Client: The target is a HIT domain-containing protein from Pseudomonadota: MTLNEALNDEGSAAPAADLPAGADTPVAEANCPLCATPGGDWVFNCSKFRVIEALDPEYPGFLRLIWNDHVREFSDLSREDRMLCMDAVVLLEQFVLRVFKADKANIATLGNVVPHLHWHVIPRFTDDKHFPAPVWATAKPGISLSPRQQLVLDSKPKWMQVLRAELHKAFPN

The starting minibinder is: SPPTRAQLSRIERLRGNYAFYAERYRQRRERGSERGIRMMEQSLERALAAMKAAGDTDADEVAALYD

Modelled complex:
Amino acid sequence: MTLNEALNDEGSAAPAADLPAGADTPVAEANCPLCATPGGDWVFNCSKFRVIEALDPEYPGFLRLIWNDHVREFSDLSREDRMLCMDAVVLLEQFVLRVFKADKANIATLGNVVPHLHWHVIPRFTDDKHFPAPVWATAKPGISLSPRQQLVLDSKPKWMQVLRAELHKAFPN
Amino acid sequence: SPPTRAQLSRIERLRGNYAFYAERYRQRRERGSERGIRMMEQSLERALAAMKAAGDTDADEVAALYD
Repeated sequence: MTLNEALNDEGSAAPAADLPAGADTPVAEANCPLCATPGGDWVFNCSKFRVIEALDPEYPGFLRLIWNDHVREFSDLSREDRMLCMDAVVLLEQFVLRVFKADKANIATLGNVVPHLHWHVIPRFTDDKHFPAPVWATAKPGISLSPRQQLVLDSKPKWMQVLRAELHKAFPN
Repeated sequence: SPPTRAQLSRIERLRGNYAFYAERYRQRRERGSERGIRMMEQSLERALAAMKAAGDTDADEVAALYD
């Protein structure tokens, strides 16, 4: 529900009706939503990757690093690009720990549904909806956003500005 | 009247969206299909309209950076 609404709210995301069917070109890239759209609420872009907020209502401040080119696996990147990618992931991890005061950051690629390299960086709180279980587990009943999660939601313009400045300083190209 | 922090944040996000589509358009002109090029042109037009709707009075000037 929320992913589809977020894509429509941030711009045109009607790729299914306009995508070529049965073309000889790589069908995955032609139909890839991370090639066709920013993939979430925009935070930062450089030549190699971009950062978005996933707009997950259960996890405010859930960030994704999306590689700009359509690459399936992390090992498909050159050594230089792997190091650049991991430096950016570490910056995001440290940001969610420092600024959101998260108790942990969960970091994963996954990508079974959209096989375009992206990294999930998820701020976790001991009072969040799934802790200590993974975010894909059955949610605890009767849990609303924690106070720290509510602060992340309420302070979005401010922390977006801070995160952009840190990313721009670290990745100027 | 100066924009609020929330309005500025929204404008910055929408400018980021425009930049994304502008780069994809540049890439598609080099190696894309005619349909893919038209899709990116439509996305650019919608992204620009969204910037204007959010109150970005510099929207056309920002878009011109990617001509």

Consultant: Every structure and outcome here is computed, with variants ranked on their predicted interfaces and nothing measured in an assay.

Client: What does S9V do in the binder's first helix?

Consultant: The starting design has no reliable placement on the target, so Ser9 has no contacts to describe. The variant ranks worse. Its placement is also uncertain, leaving the result unexplained.

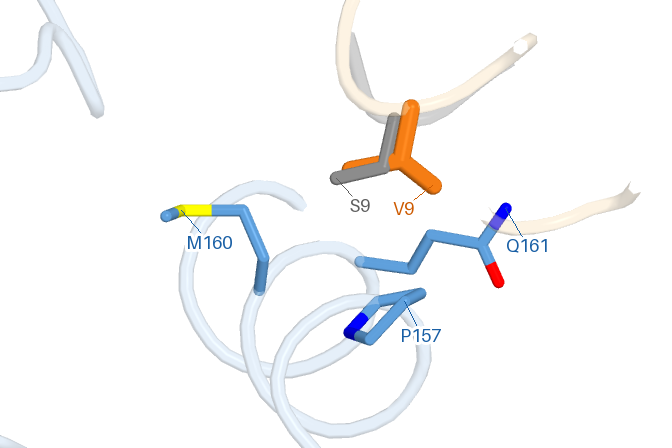
S9V with target Pro157, Met160 and Gln161, showing the old side chain in gray, the new in orange and target residues in blue. Dashes in these pictures mark polar contacts in a single prediction; the text follows the consensus of the predictions, so the two can differ.

Client: And R46E, in the second helix?

Consultant: Binder Arg46 has no dependable partner, and predicted binding is reduced. The change reverses a charge without settling the binder anywhere.

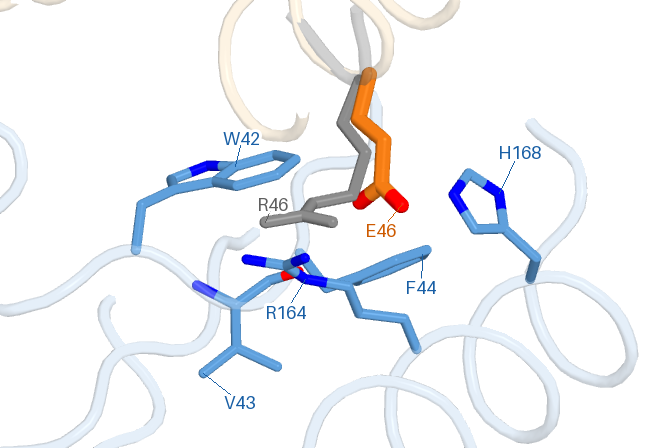
R46E with target Trp42, Arg164 and His168, the old binder overlaid on the new pose.

Client: What about R24Q, in the first helix?

Consultant: What binder Arg24 touches is unclear. Predicted affinity falls with the shorter, neutral glutamine, and no trustworthy contacts show why.

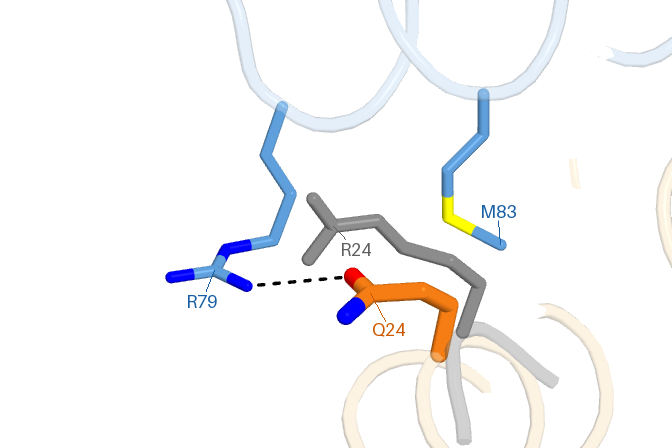
R24Q with target Arg79 and Met83, the old binder overlaid on the new pose.

Client: How does F20Y fare?

Consultant: Phe20, on the same helix, likewise has no assignable contacts. This variant ranks worse. With a hydroxyl added to the ring, the binding mode stays unresolved.

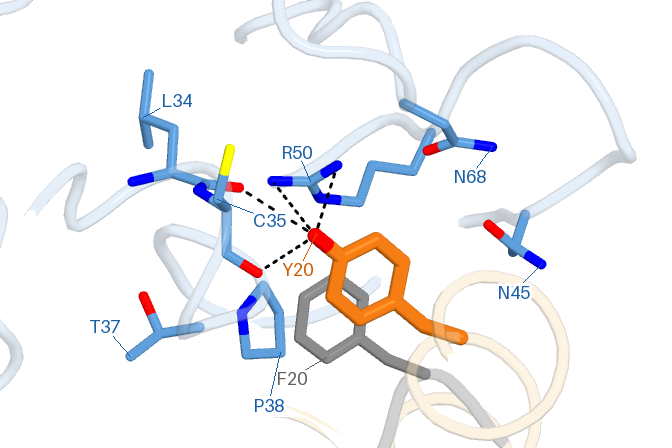
F20Y with target Thr37, Pro38 and Arg50.

Client: And F20M+R31Q?

Consultant: Neither first-helix residue has a defined partner. Predicted binding is reduced. A ring and a charge go together, and the uncertain structure cannot separate their effects.

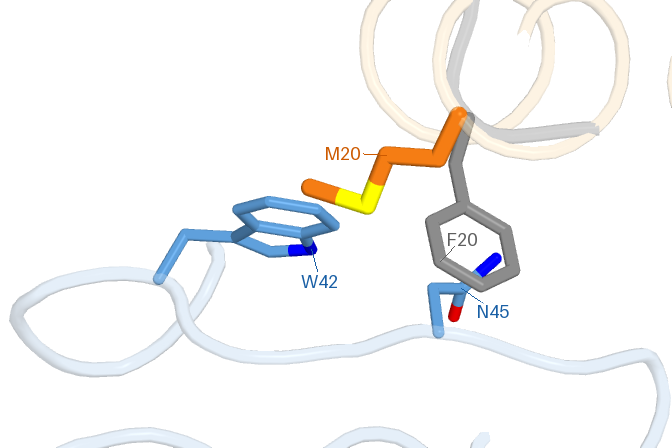
F20M with target Trp42 and Asn45, the old binder overlaid on the new pose.

Client: What happens with G16W+M39R, one change in each helix?

Consultant: The contacts of binder Gly16 and Met39 are unknown, and the pair ranks worse. The added bulk and charge yield no credible pose to interpret.

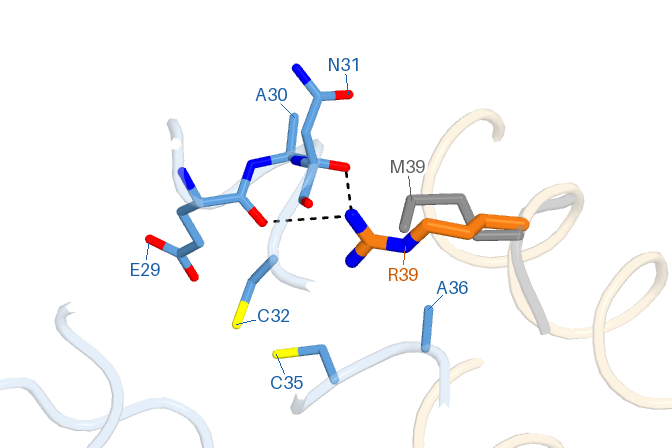
M39R with target Glu29, Ala30 and Asn31, the old binder overlaid on the new pose.

Client: What does N17G do?

Consultant: Asn17, midway along the first helix, has no established contact. Predicted affinity falls. Glycine may loosen the helix, though the placement remains too doubtful to offer an explanation.

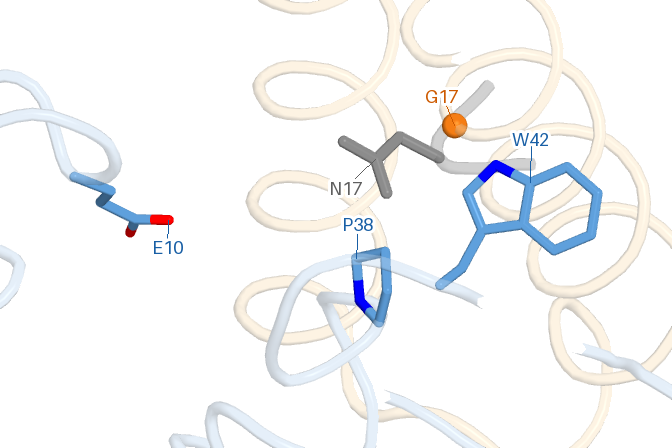
N17G with target Glu10, Pro38 and Trp42.

Client: How about R5L+R13T?

Consultant: Both arginines lie in the first helix of the unplaced starting design, still the best design so far. The variant ranks far better and takes over. The binder now has a defined pose: its Leu5 rests against target Pro157 and Lys158, while its Thr13 meets target Trp42 and hydrogen-bonds to target Arg164. Two long cations probably suited this positively charged neighbourhood poorly, but neither change can be credited alone.

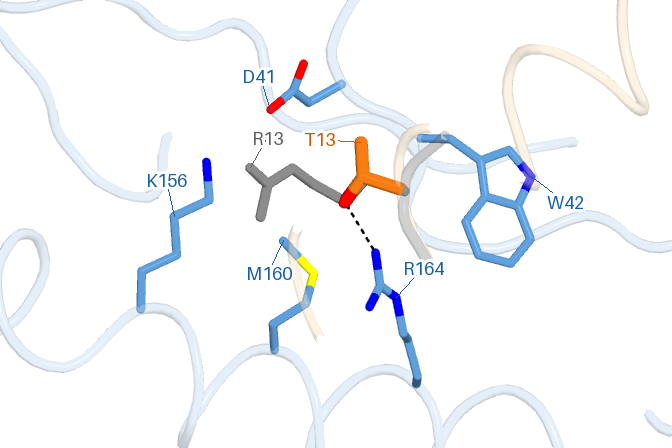
R13T with target Asp41, Trp42 and Arg164.

Client: From there, what does L5I+E12R do?

Consultant: Binder Leu5 touches target Pro157 and Lys158, and binder Glu12 lies against target Arg164 in a salt bridge. The modelled interface deteriorates sharply, and the pose becomes unreliable. Arginine facing arginine is a likely cause, although isoleucine's different branching may contribute.

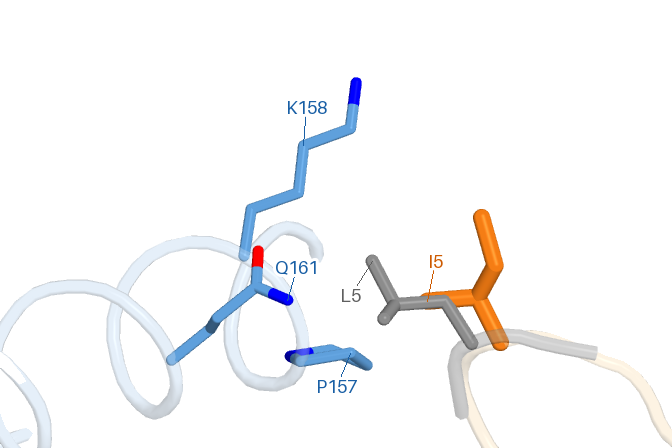
L5I with target Pro157, Lys158 and Gln161, the variant overlaid on the earlier pose.

Client: And R28F, late in the first helix?

Consultant: Binder Arg28 only grazes target Cys35. Predicted binding is improved, and the change is kept. Phe28 lies across target Ala28, Glu29 and Ala30, a loop whose small alanines plausibly leave room for a flat ring. The binder also shifts, bringing its Arg35 and Met39 against target Ala30, with Arg35 hydrogen-bonding to target Asn31.

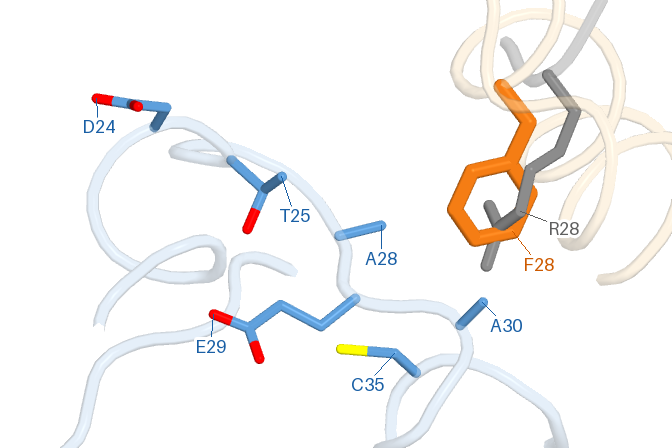
R28F with target Ala28, Glu29, Ala30 and Cys35.

Client: What does S9V do in this background?

Consultant: Binder Ser9 now touches target Pro157 and makes a backbone hydrogen bond to target Arg164. Predicted affinity rises, so valine joins the best design so far. It retains both contacts and reaches target Met160, which probably suits a nonpolar side chain. Binder Glu12 and Tyr21 also gain contact with target Trp42 and Thr37, respectively. The same change ranks worse in the starting design, suggesting that it helps only once the helix is seated.

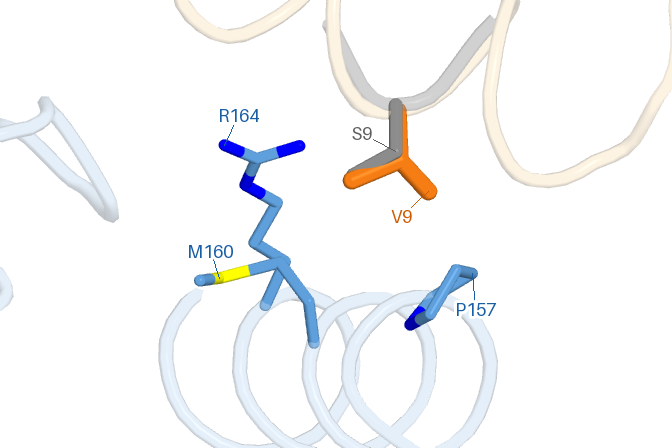
S9V with target Pro157, Met160 and Arg164.

Client: What about Y21W?

Consultant: Tyr21, in the first helix, sits against target Thr37 and Pro38. The variant ranks far worse. Tryptophan adds target Ala36, and binder Asn17 gains a hydrogen bond to the backbone of target Trp42, but the pose moves. Binder Arg24 loses its packing against target Ala28 and Cys35, and binder Phe28 loses target Glu29. The larger ring seems to gain local contact at its neighbours' expense.

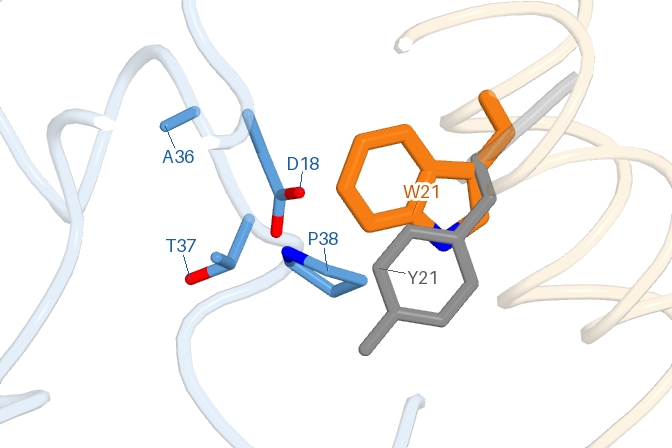
Y21W with target Ala36, Thr37 and Pro38.

Client: How does F20W+R31M compare?

Consultant: Binder Phe20 covers the target from Cys35 to Pro38, plus Arg50, while binder Arg31 hydrogen-bonds to the backbone of target Ala28. Predicted binding is essentially unchanged, and neither change is kept. Trp20 holds the same partners and adds a hydrogen bond to target Asn68, while Met31 trades its predecessor's bond for packing on target Ala28. Binder Glu12, Asn17 and Arg24 shed some packing, so gains and losses may cancel.

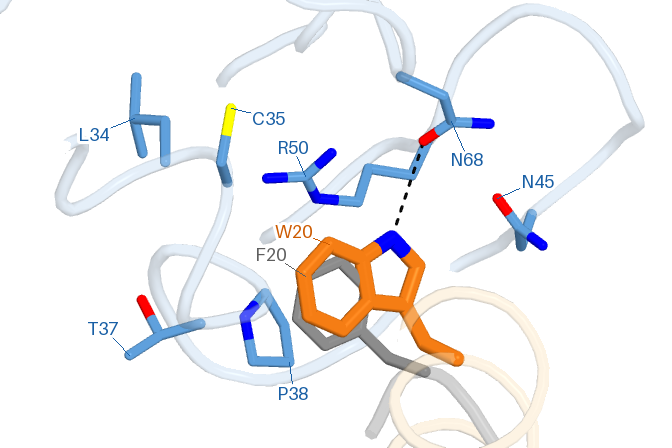
F20W with target Pro38, Arg50 and Asn68.

Client: And N17T+R35K?

Consultant: Binder Asn17 rests on target Pro38, and Arg35, in the second helix, touches target Ala30 and hydrogen-bonds to target Asn31. The modelled interface improves, and both changes carry forward. Lys35 preserves those interactions, while Thr17 merely brushes target Pro38 and Trp42. Binder Glu12, Thr13 and Tyr21 actually lose some packing, so the contacts do not explain the gain.

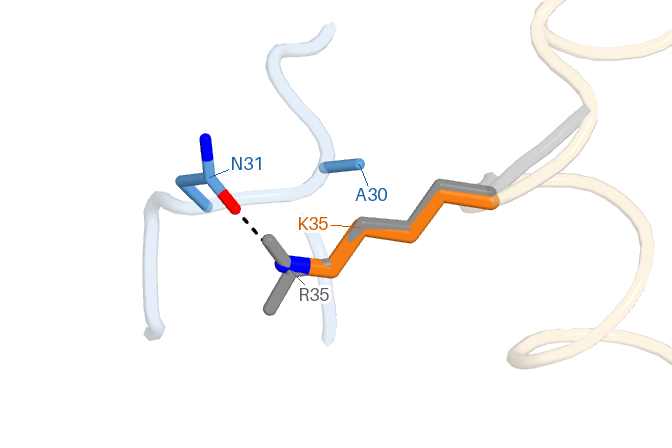
R35K with target Ala30 and Asn31.

Client: What happens with T13I+R31E?

Consultant: Binder Thr13 touches target Trp42 and hydrogen-bonds to target Arg164. Binder Arg31 lies against target Val27 and bonds to the backbone of target Ala28. Predicted affinity falls steeply. Ile13 meets target Asp41 and Met160 instead, and Glu31 scarcely reaches the target loop. Binder Val9 and Glu12 also lose a backbone bond and packing, respectively, with target Arg164. Neither new side chain can donate a hydrogen bond, which probably matters, though their shares cannot be separated.

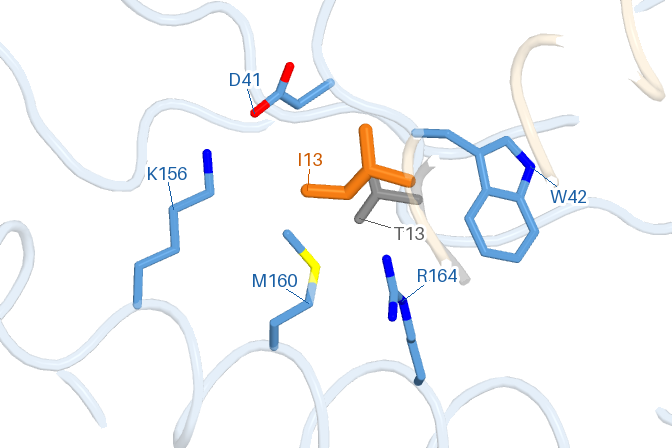
T13I with target Asp41, Trp42, Met160 and Arg164.

Client: What does V9T+R24Q do?

Consultant: Binder Val9 contacts target Pro157, Met160 and Arg164. Binder Arg24 lies against target Ala28 and Cys35 and hydrogen-bonds to the backbones of target Cys35 and Asn68, close to the target's like-charged Arg50. The variant ranks about the same and is not adopted. Thr9, similar in shape to valine, keeps its contacts, while Gln24 retains only the bond to target Cys35. Relief of repulsion may offset the lost interactions in this pose.

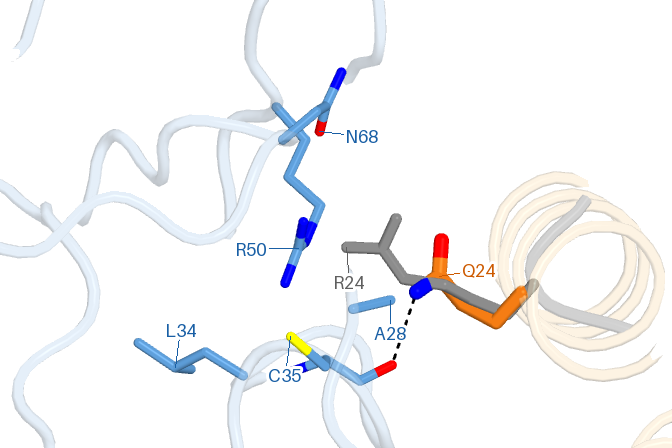
R24Q with target Ala28, Cys35, Arg50 and Asn68.

Client: Which design ranks best overall?

Consultant: The one carrying R5L+S9V+R13T+N17T+R28F+R35K, which ranks far better than the start and has a confidently predicted interface: SPPTLAQLVRIETLRGTYAFYAERYRQFRERGSEKGIRMMEQSLERALAAMKAAGDTDADEVAALYD

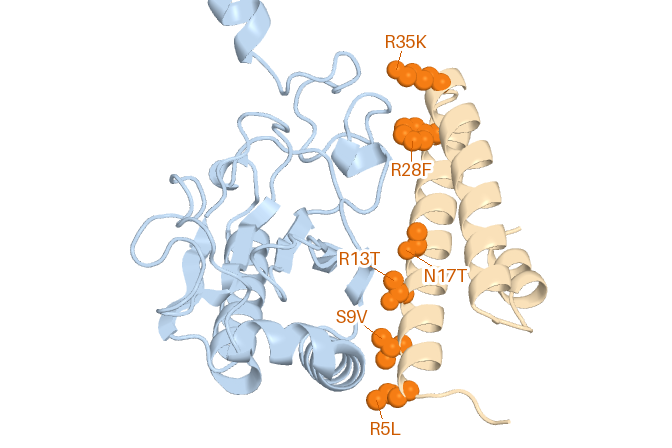
The whole final complex, with the target pale blue, the binder pale orange and side chains that differ from the start as orange spheres.

Client: What does this target want from a binder?

Consultant: The predictions favor an interface carried mainly by the first helix. At its beginning, they favor nonpolar Leu5, Ala6 and Val9 around target Pro157, with threonine apparently tolerated at position 9. Next come matched polar partners: binder Arg10 pairs with target Asp41, while binder Glu12 and Thr13 give target Arg164 a salt bridge and a hydrogen bond.

Farther along, they favor aromatic rings on the target's loops, with binder Phe20 and Tyr21 over target Pro38 and binder Phe28 across target Ala28 to Ala30. Binder Arg24 and Arg31 donate hydrogen bonds to the target backbone, though each is replaced in a paired variant at little net cost. From the second helix, Lys35 bonds to target Asn31 and Met40 touches target Ala36.

The predictions disfavor tryptophan at binder position 21 and prefer phenylalanine to arginine at 28. On the weaker evidence of paired changes, they also argue against arginine at 5, 12 or 13, near the target's positive charges, and against giving up the hydrogen-bond donors at 13 and 31 together.